# Reading a nanobody interface with acylphosphatase

The starting design is a nanobody that sits against strands and a neighbouring helix of its target, an acylphosphatase from Planctomycetia. All structures and binding outcomes here come from computation, and none has been measured.

Target sequence: MANSLQCRVVHFEGTVQGVGFRYTTRGIAEDFSVAGFVRNLRDGRVEVVVQGEPNEVERFLRAVEDRLGHYITAKSEDFVSPAADLTSFEIRC

Starting nanobody: QVQLVESGGGLVQAGGSLRLSCAASGFTNSKPAMYWYRQAPGKEREWVAAISSTGSSTEYADSVKGRFTISRDNAKNTVYLQMNSLKPEDTAVYYCYVLFRGEYWGQGTQVTVSA

Co-folded model of the target and the binder:
């Protein structure tokens, strides 16, 4: 099986800001071989951009939703082209 | 409660086509990405295809690129897998999957491709 990179943009809705969502997400990312970032959006959503091997990305997002799912009321997702400059997982403004 | 129900499997000769459907229910204001997986006899379940919330972006396993097409109709909460140029190696149980505050799998639908 070829090890291609997947880059996914996920938007979470709910009581997702002001509850430690970003810091928890970054902490979770330390257990996975993923790169990207998490940030608050002005409209109240949280954006997660995550890049890695597709199974690893899925396992990371599963872990996020297992830990933080009680804050989440809805999500949406897009697949985007991988970015060469994503080398770690960070919190962004 | 999220529920996924697959349909459309069957027996087909190599080179033939099938269209699978996955009817989803239990989403409230959410549009998670949706997936097809498959499991061949004696093998691990493997990812086949994925589709974004709006259907504007898709991803495919290398083994099915150019032969399979995933699509969705959000008004019906249904995802489709159009499978063309089928090979015996595509024989498997095909599963619909979604991640939304937990993992949800359908019951699976058998696809059998004869030589």
């Amino acid at each position: 099986m070829a090890n291609s990179l997947q880059c996914r943009v996920v938007h979470f809705e709910g009581t997702v800001q002001g509850v430690g969502f970003r810091y928890t997400t970054r902490g979770i990312a330390e257990d996975f071989s993923v790169a990207g970032f998490v940030r608050n959006l002005r409209d109240g959503r949280v954006e997660v951009v995550v890049q890695g091997e597709p199974n690893e990305v899925e396992r990371f997002l599963r872990a996020v939703e297992d830990r933080l799912g009680h804050y989440i009321t809805a999500k949406s997702e897009d697949f985007v082209s991988p970015a060469a400059d994503l080398t770690s997982f960070e919190i962004r403004c | 409660q999220v529920q996924l129900v697959e349909s459309g499997g069957g027996l087909v000769q190599a080179g033939g086509s099938l269209r699978l459907s996955c009817a989803a229910s239990g989403f409230t204001n959410s549009k998670p990405a949706m997936y097809w997986y498959r499991q061949a006899p004696g093998k691990e379940r493997e990812w086949v295809a994925a589709i974004s919330s709006t259907g504007s972006s898709t991803e495919y396993a290398d083994s099915v690129k150019g032969r399979f097409t995933i699509s969705r109709d959000n008004a019906k909460n249904t995802v489709y897998l159009q499978m063309n140029s089928l090979k015996p190696e595509d024989t498997a149980v095909y599963y619909c999957y979604v991640l939304f505050r937990g993992e949800y799998w359908g019951q699976g639908t058998q696809v059998t491709v004869s030589a």

Numbering is sequential along each chain and follows no antibody scheme. The binder's CDR1 and CDR2 loops follow the target strand from A74 to F79, while CDR3 reaches across to the target helix carrying E58, L61, R62 and E65.

Each variant is made from the working design, the best so far, and compared with it. Mutations are always in the binder, and they carry forward only when the variant improves the prediction.

## K31Q and Y97W

Q: K31 in CDR1 pairs its backbone with that of target K75, and Y97 in CDR3 rests against target E58 and hydrogen-bonds to it. How do glutamine and tryptophan fare?

A: The pair is predicted to be very harmful, and no reliable pose emerges. Tryptophan's bulk and missing hydroxyl may be responsible, though neither mutation is tested alone.

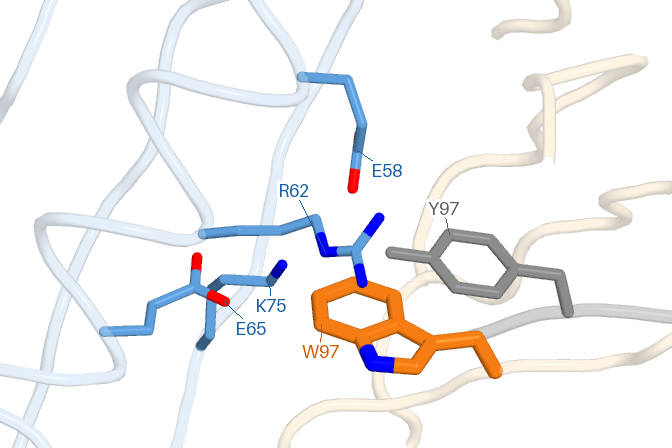
Y97W beside target E58, R62, E65 and K75, with the old side chain gray, the new one orange and target residues blue. Each close-up shows one of several predicted models, with close polar atoms joined by dashes; the text goes by what most predictions agree on, which may be fewer bonds.

## S53K and E59D

Q: In CDR2, S53 touches target S76 and hydrogen-bonds to the backbone of target E77, while E59 lies against target F79. What follows from lengthening one and shortening the other?

A: The result is computed to be unfavorable, with the binder's placement uncertain. Lysine may crowd the strand, or aspartate may fall short of the ring.

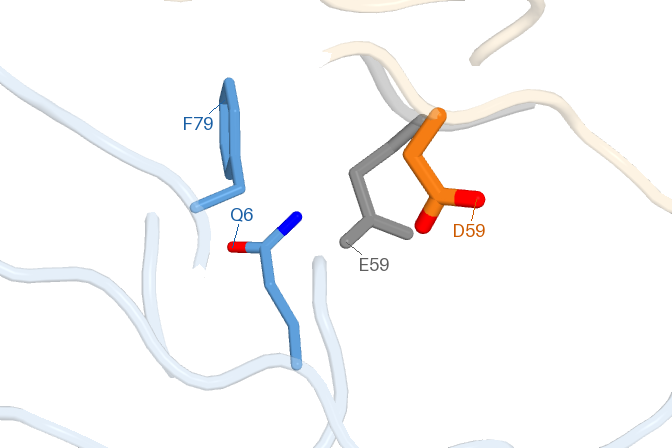
E59D near target Q6 and F79, overlaid on the earlier pose.

## L99W

Q: L99 in CDR3 nestles among target L61, R62 and E65, and its backbone hydrogen-bonds to target K75. What does a larger hydrophobic residue do here?

A: Tryptophan is predicted to be severely harmful. The complex has no dependable arrangement, plausibly because the rigid double ring overfills the space beside the helix.

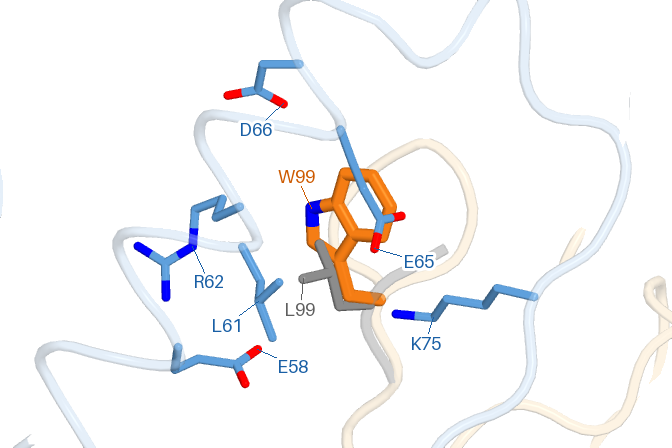
L99W among target L61, R62, E65 and K75, overlaid on the earlier pose.

## A33R, L99H and F100M

Q: A33 in CDR1 meets target E77 and F79, L99 meets the helix, and F100 in CDR3 covers target T73 through K75. What if they become arginine, histidine and methionine?

A: Together they are computed to be highly unfavorable, leaving the pose unresolved. Polar groups in snug nonpolar positions are a likely cost, but the blame cannot be divided.

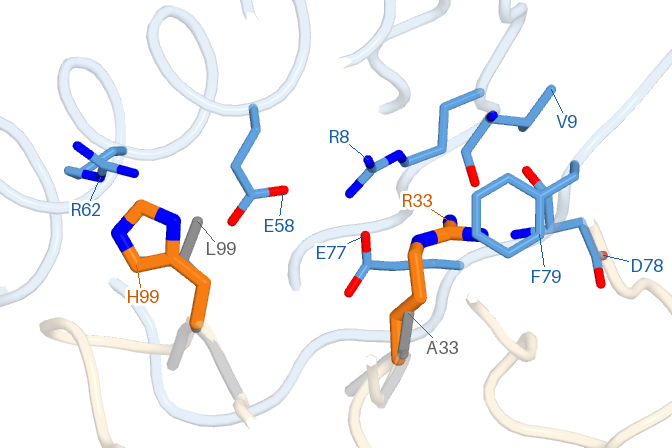
L99H and A33R near target E58, R62, E77 and F79, overlaid on the earlier pose.

## S30E and P32H

Q: In CDR1, S30 touches target A74 and hydrogen-bonds to the backbone of target K75, a residue that P32 also contacts. How do glutamate and histidine compare?

A: They are predicted to do considerable harm, and no trustworthy pose results. Losing serine's short hydrogen bond is one possible cause, and a poor fit for histidine is another.

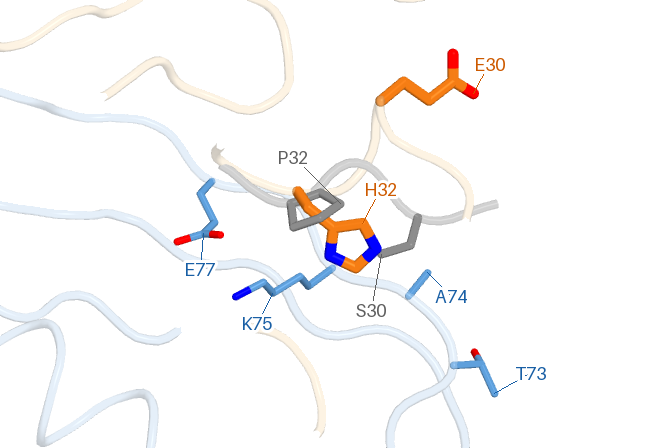
S30E and P32H near target T73, A74, K75 and E77, overlaid on the earlier pose.

## S30I

Q: Suppose only S30 changes, trading the hydroxyl that reaches the backbone of target K75 for isoleucine's hydrocarbon. What happens?

A: This alone is computed to be strongly unfavorable. The binder's position becomes uncertain, suggesting that a small hydrogen-bonding side chain suits this stretch of strand better than a bulky, branched one.

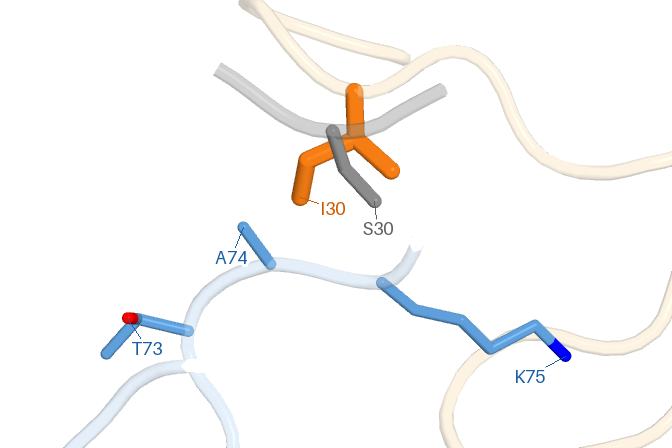
S30I beside target T73, A74 and K75.

## R101K

Q: R101 in CDR3 touches target G69 and I72, hydrogen-bonds to the latter's backbone, and uses its own backbone to bond with target E65. Does it matter which positive residue sits here?

A: Lysine is predicted to be helpful, and R101K joins the working design. The same contacts persist, so they do not explain the gain.

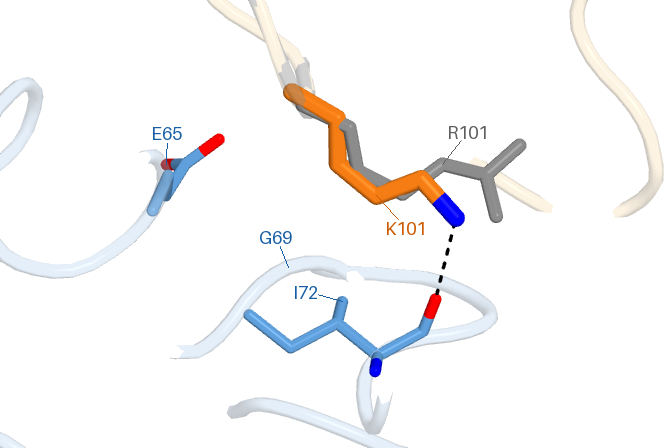
R101K beside target E65, G69 and I72.

## P32T and L99I

Q: P32 leans on target K75, and L99 on target L61, R62 and E65. What comes of placing a beta-branched residue at each position?

A: The combination is computed to be very unfavorable and yields no settled pose. Branching next to the backbone may alter the shape of either loop or spoil the fit against the helix.

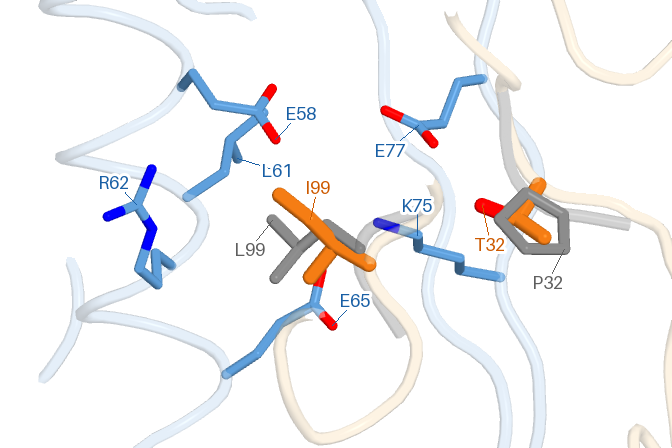
L99I and P32T near target L61, R62, E65 and K75, overlaid on the earlier pose.

## K31R, A33S and Y97R

Q: The backbones of K31 and A33 hydrogen-bond to target K75 and E77 respectively, and Y97 engages target E58. What do arginine, serine and arginine bring?

A: The prediction is that they are very harmful, with no reliable placement. Arginine could in principle pair with target E58, but it may be a poor substitute for tyrosine's flat ring. The CDR1 mutations could also contribute.

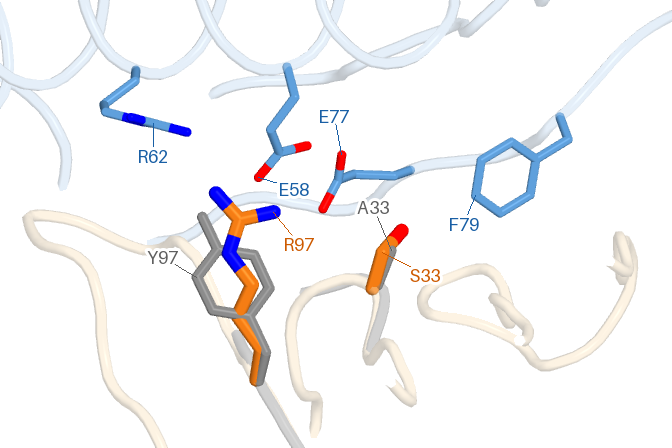
A33S and Y97R near target E58, R62, E77 and F79, overlaid on the earlier pose.

## K31T, S52G and T54S

Q: K31 meets target K75 through its backbone. In CDR2, S52 lies against target F79, and T54 has no lasting contact. What if all three shrink?

A: The trio is computed to be favorable and enters the working design. T31 keeps the backbone bond, G52 grazes target E77 through F79, and S54 brushes target D78. Binder Y35 now rests against target F79. A trimmer CDR2 may let that ring settle differently, although no single mutation can claim the credit.

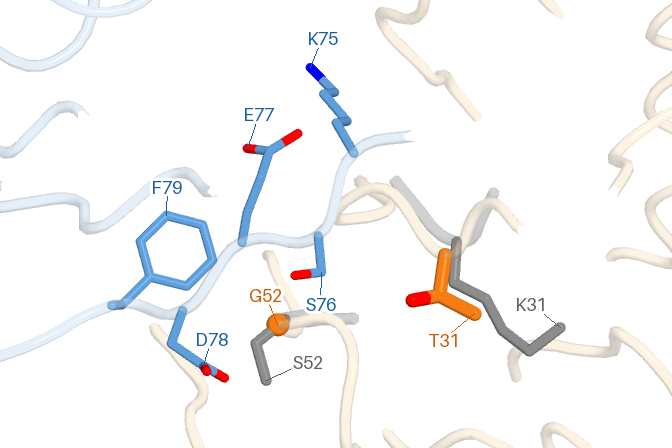
S52G and K31T along target K75 through F79.

## S53T

Q: S53 sits against target S76 and hydrogen-bonds to the backbone of target E77. How much difference does an added methyl group make?

A: Threonine is predicted to be strongly harmful. It keeps the same contacts, which leaves the loss unexplained. Strain from branching so near the paired backbones is one possibility.

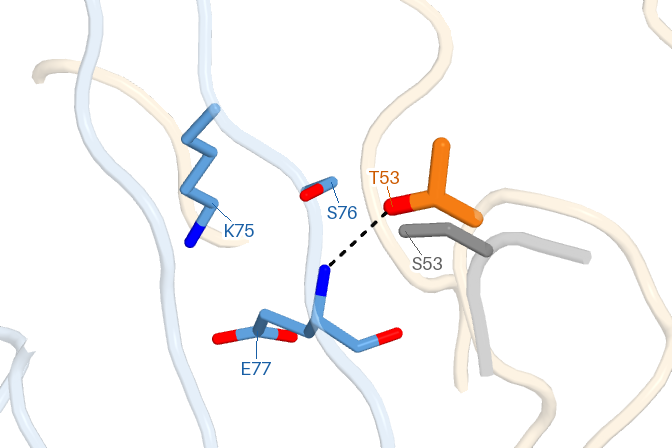
S53T beside target K75, S76 and E77.

## S54P, S57I and Y97N

Q: S54 skims target D78, and Y97 bonds to target E58. S57 in CDR2 hydrogen-bonds to target D78 and the backbone of target F79. How do proline at 54, isoleucine at 57 and asparagine at 97 fare?

A: This variant is computed to be highly unfavorable, and the binder shifts. I57 touches target F79 and V80 without serine's hydrogen bonds, P54 only grazes target F79, and N97 has no steady partner. Binder A33 and Y35 gain contacts, but S30 and T31 lose theirs, suggesting that the lost polar bonds help align the whole interface.

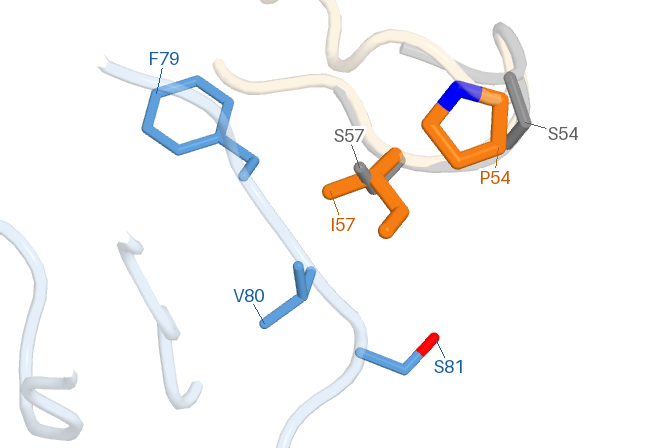
S57I and S54P near target F79, V80 and S81, with the old binder overlaid on the new pose.

## L99I

Q: L99 fits against target L61, R62 and E65. With nothing else changed, how does its isomer isoleucine compare?

A: The swap is predicted to be harmful. I99 keeps the backbone bond to target K75, but of those helix residues it touches only R62. Among other adjustments, binder Y97 loses its hydrogen bond to target E58. Leucine's shape appears to matter as well as its hydrophobicity.

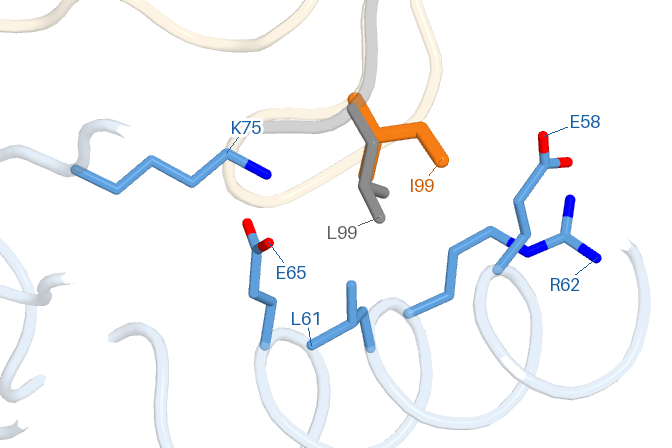
L99I among target E58, L61, R62, E65 and K75.

## S57A and Y97K

Q: S57 hydrogen-bonds to target D78 and F79, and Y97 to target E58. What happens with alanine and a positively charged lysine in their places?

A: The computed effect is very unfavorable. The binder moves, A57 touches target F79 and V80, and K97 finds no lasting partner. New contacts form at target E77 and D78 while binder S30 and T31 let go. This echoes the earlier shift when 57 and 97 change together, implying that one or both help set the pose.

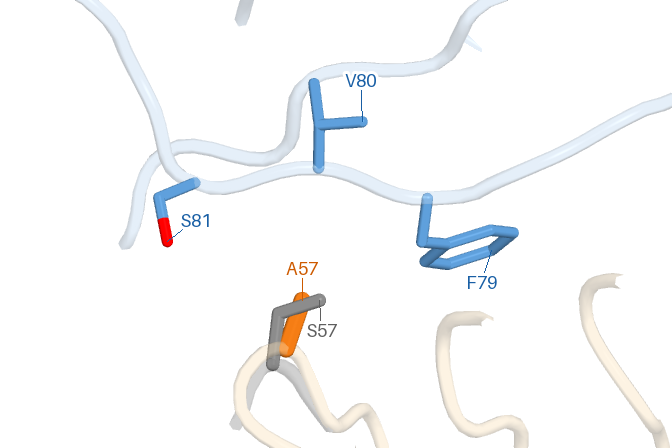
S57A near target F79, V80 and S81, with the old binder overlaid on the new pose.

## G52S and F100Y

Q: G52 lightly brushes target E77 through F79, and F100 lies over target A74 and K75. What follows from restoring the serine and adding a hydroxyl to the ring?

A: Substantial harm is predicted, and the pose is left in doubt. Tyrosine's hydroxyl may lack a partner, or serine may undo a benefit of glycine.

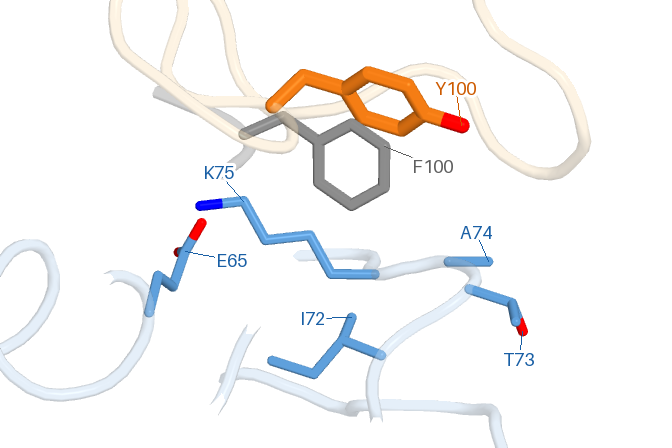
F100Y near target E65 and I72 through K75, overlaid on the earlier pose.

## P32S and S56V

Q: P32 now only skims target K75 and E77, and S56 in CDR2 has no steady contact. What do serine and valine do at these lightly engaged positions?

A: They are computed to be unfavorable. S32 remains marginal, V56 gains no partner, and binder Y35 loses its contact with target F79. The cost may be indirect, arising through loop shape.

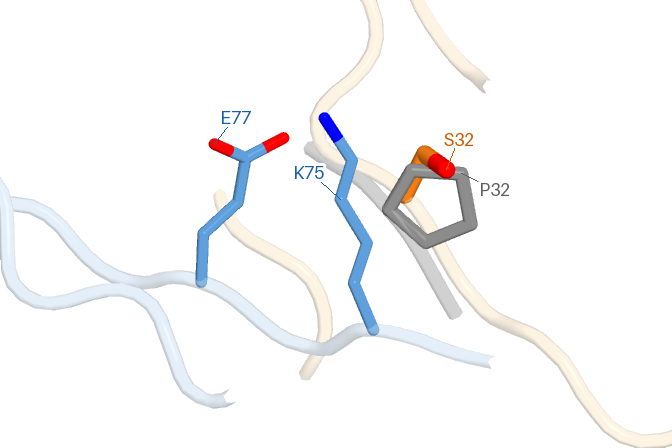
P32S beside target K75 and E77.

## S53Y and E103L

Q: S53 lies along target S76 and E77, while E103 in CDR3 forms a salt bridge with target R62. How do more hydrophobic residues fare?

A: These mutations are predicted to be severely harmful, and no credible pose emerges. Leucine cannot form the salt bridge, and tyrosine may crowd the strand, consistent with the other enlargements at 53.

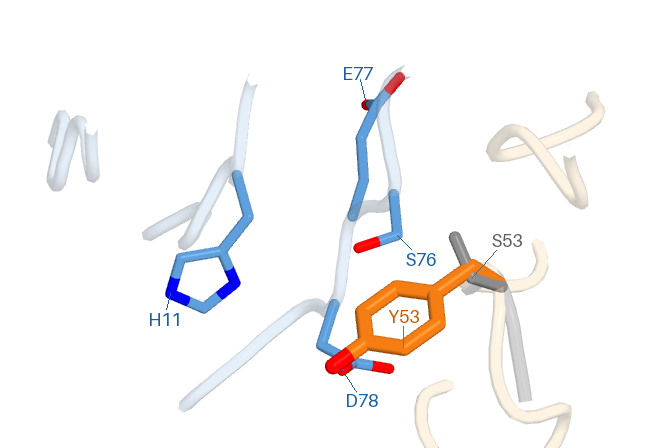
S53Y near target H11, S76, E77 and D78, overlaid on the earlier pose.

## P32L and I51M

Q: P32 makes only glancing contact with target K75 and E77, as I51 in CDR2 does with target F79. What do leucine and methionine change?

A: The pair is computed to be strongly favorable, and both join the working design. L32 rests against target K75, while M51 still only grazes target F79. Binder Y35 gains packing against target R8 and a hydrogen bond to target E77, and framework residue W47 reaches target P54. In exchange, binder T31 and A33 lose their backbone bonds, and S30 leaves target A74. Leucine may suit the hydrocarbon stem of the target lysine, but methionine could also help by repacking the binder.

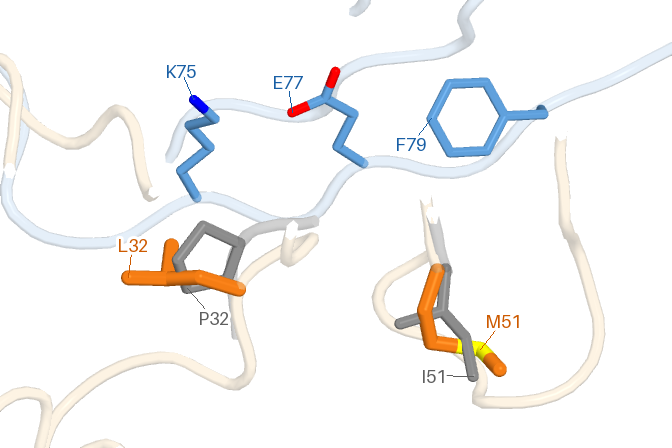
P32L and I51M near target K75, E77 and F79.

## The resulting design

The best design carries K31T, P32L, I51M, S52G, T54S and R101K. It is predicted to be far more favorable than the start, and its interface is modelled with confidence.

Final nanobody: QVQLVESGGGLVQAGGSLRLSCAASGFTNSTLAMYWYRQAPGKEREWVAAMGSSGSSTEYADSVKGRFTISRDNAKNTVYLQMNSLKPEDTAVYYCYVLFKGEYWGQGTQVTVSA

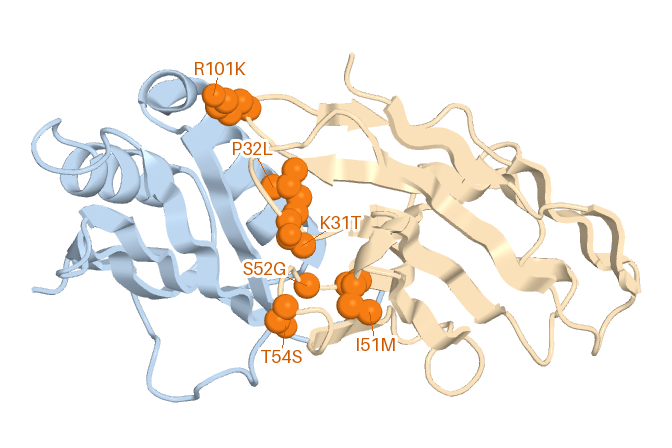
The whole final complex, with the target pale blue, the binder pale orange and side chains that differ from the start shown as orange spheres.

## What this target wants from a binder

Along the target strand, the predictions favor small hydrogen-bonding side chains: serine at binder positions 30 and 53 and, on less direct evidence, at 57. Target F79 is cradled by binder Y35, A50, S57 and E59, and target K75 by binder L32 and F100.

Toward the helix, they favor leucine at 99 and lysine over arginine at 101. Binder Y97 and E103 partner target E58 and R62 and appear worth keeping, though neither is changed alone. Likewise, L32 with M51, and T31 with G52 and S54, are supported only as groups.

The predictions discourage bulk or branching at 30 and 53, a larger or differently branched residue at 99, and combinations that trade Y97 for a positive charge. Shape appears to count for as much as chemical class, since even S53T and L99I are computed to be unfavorable.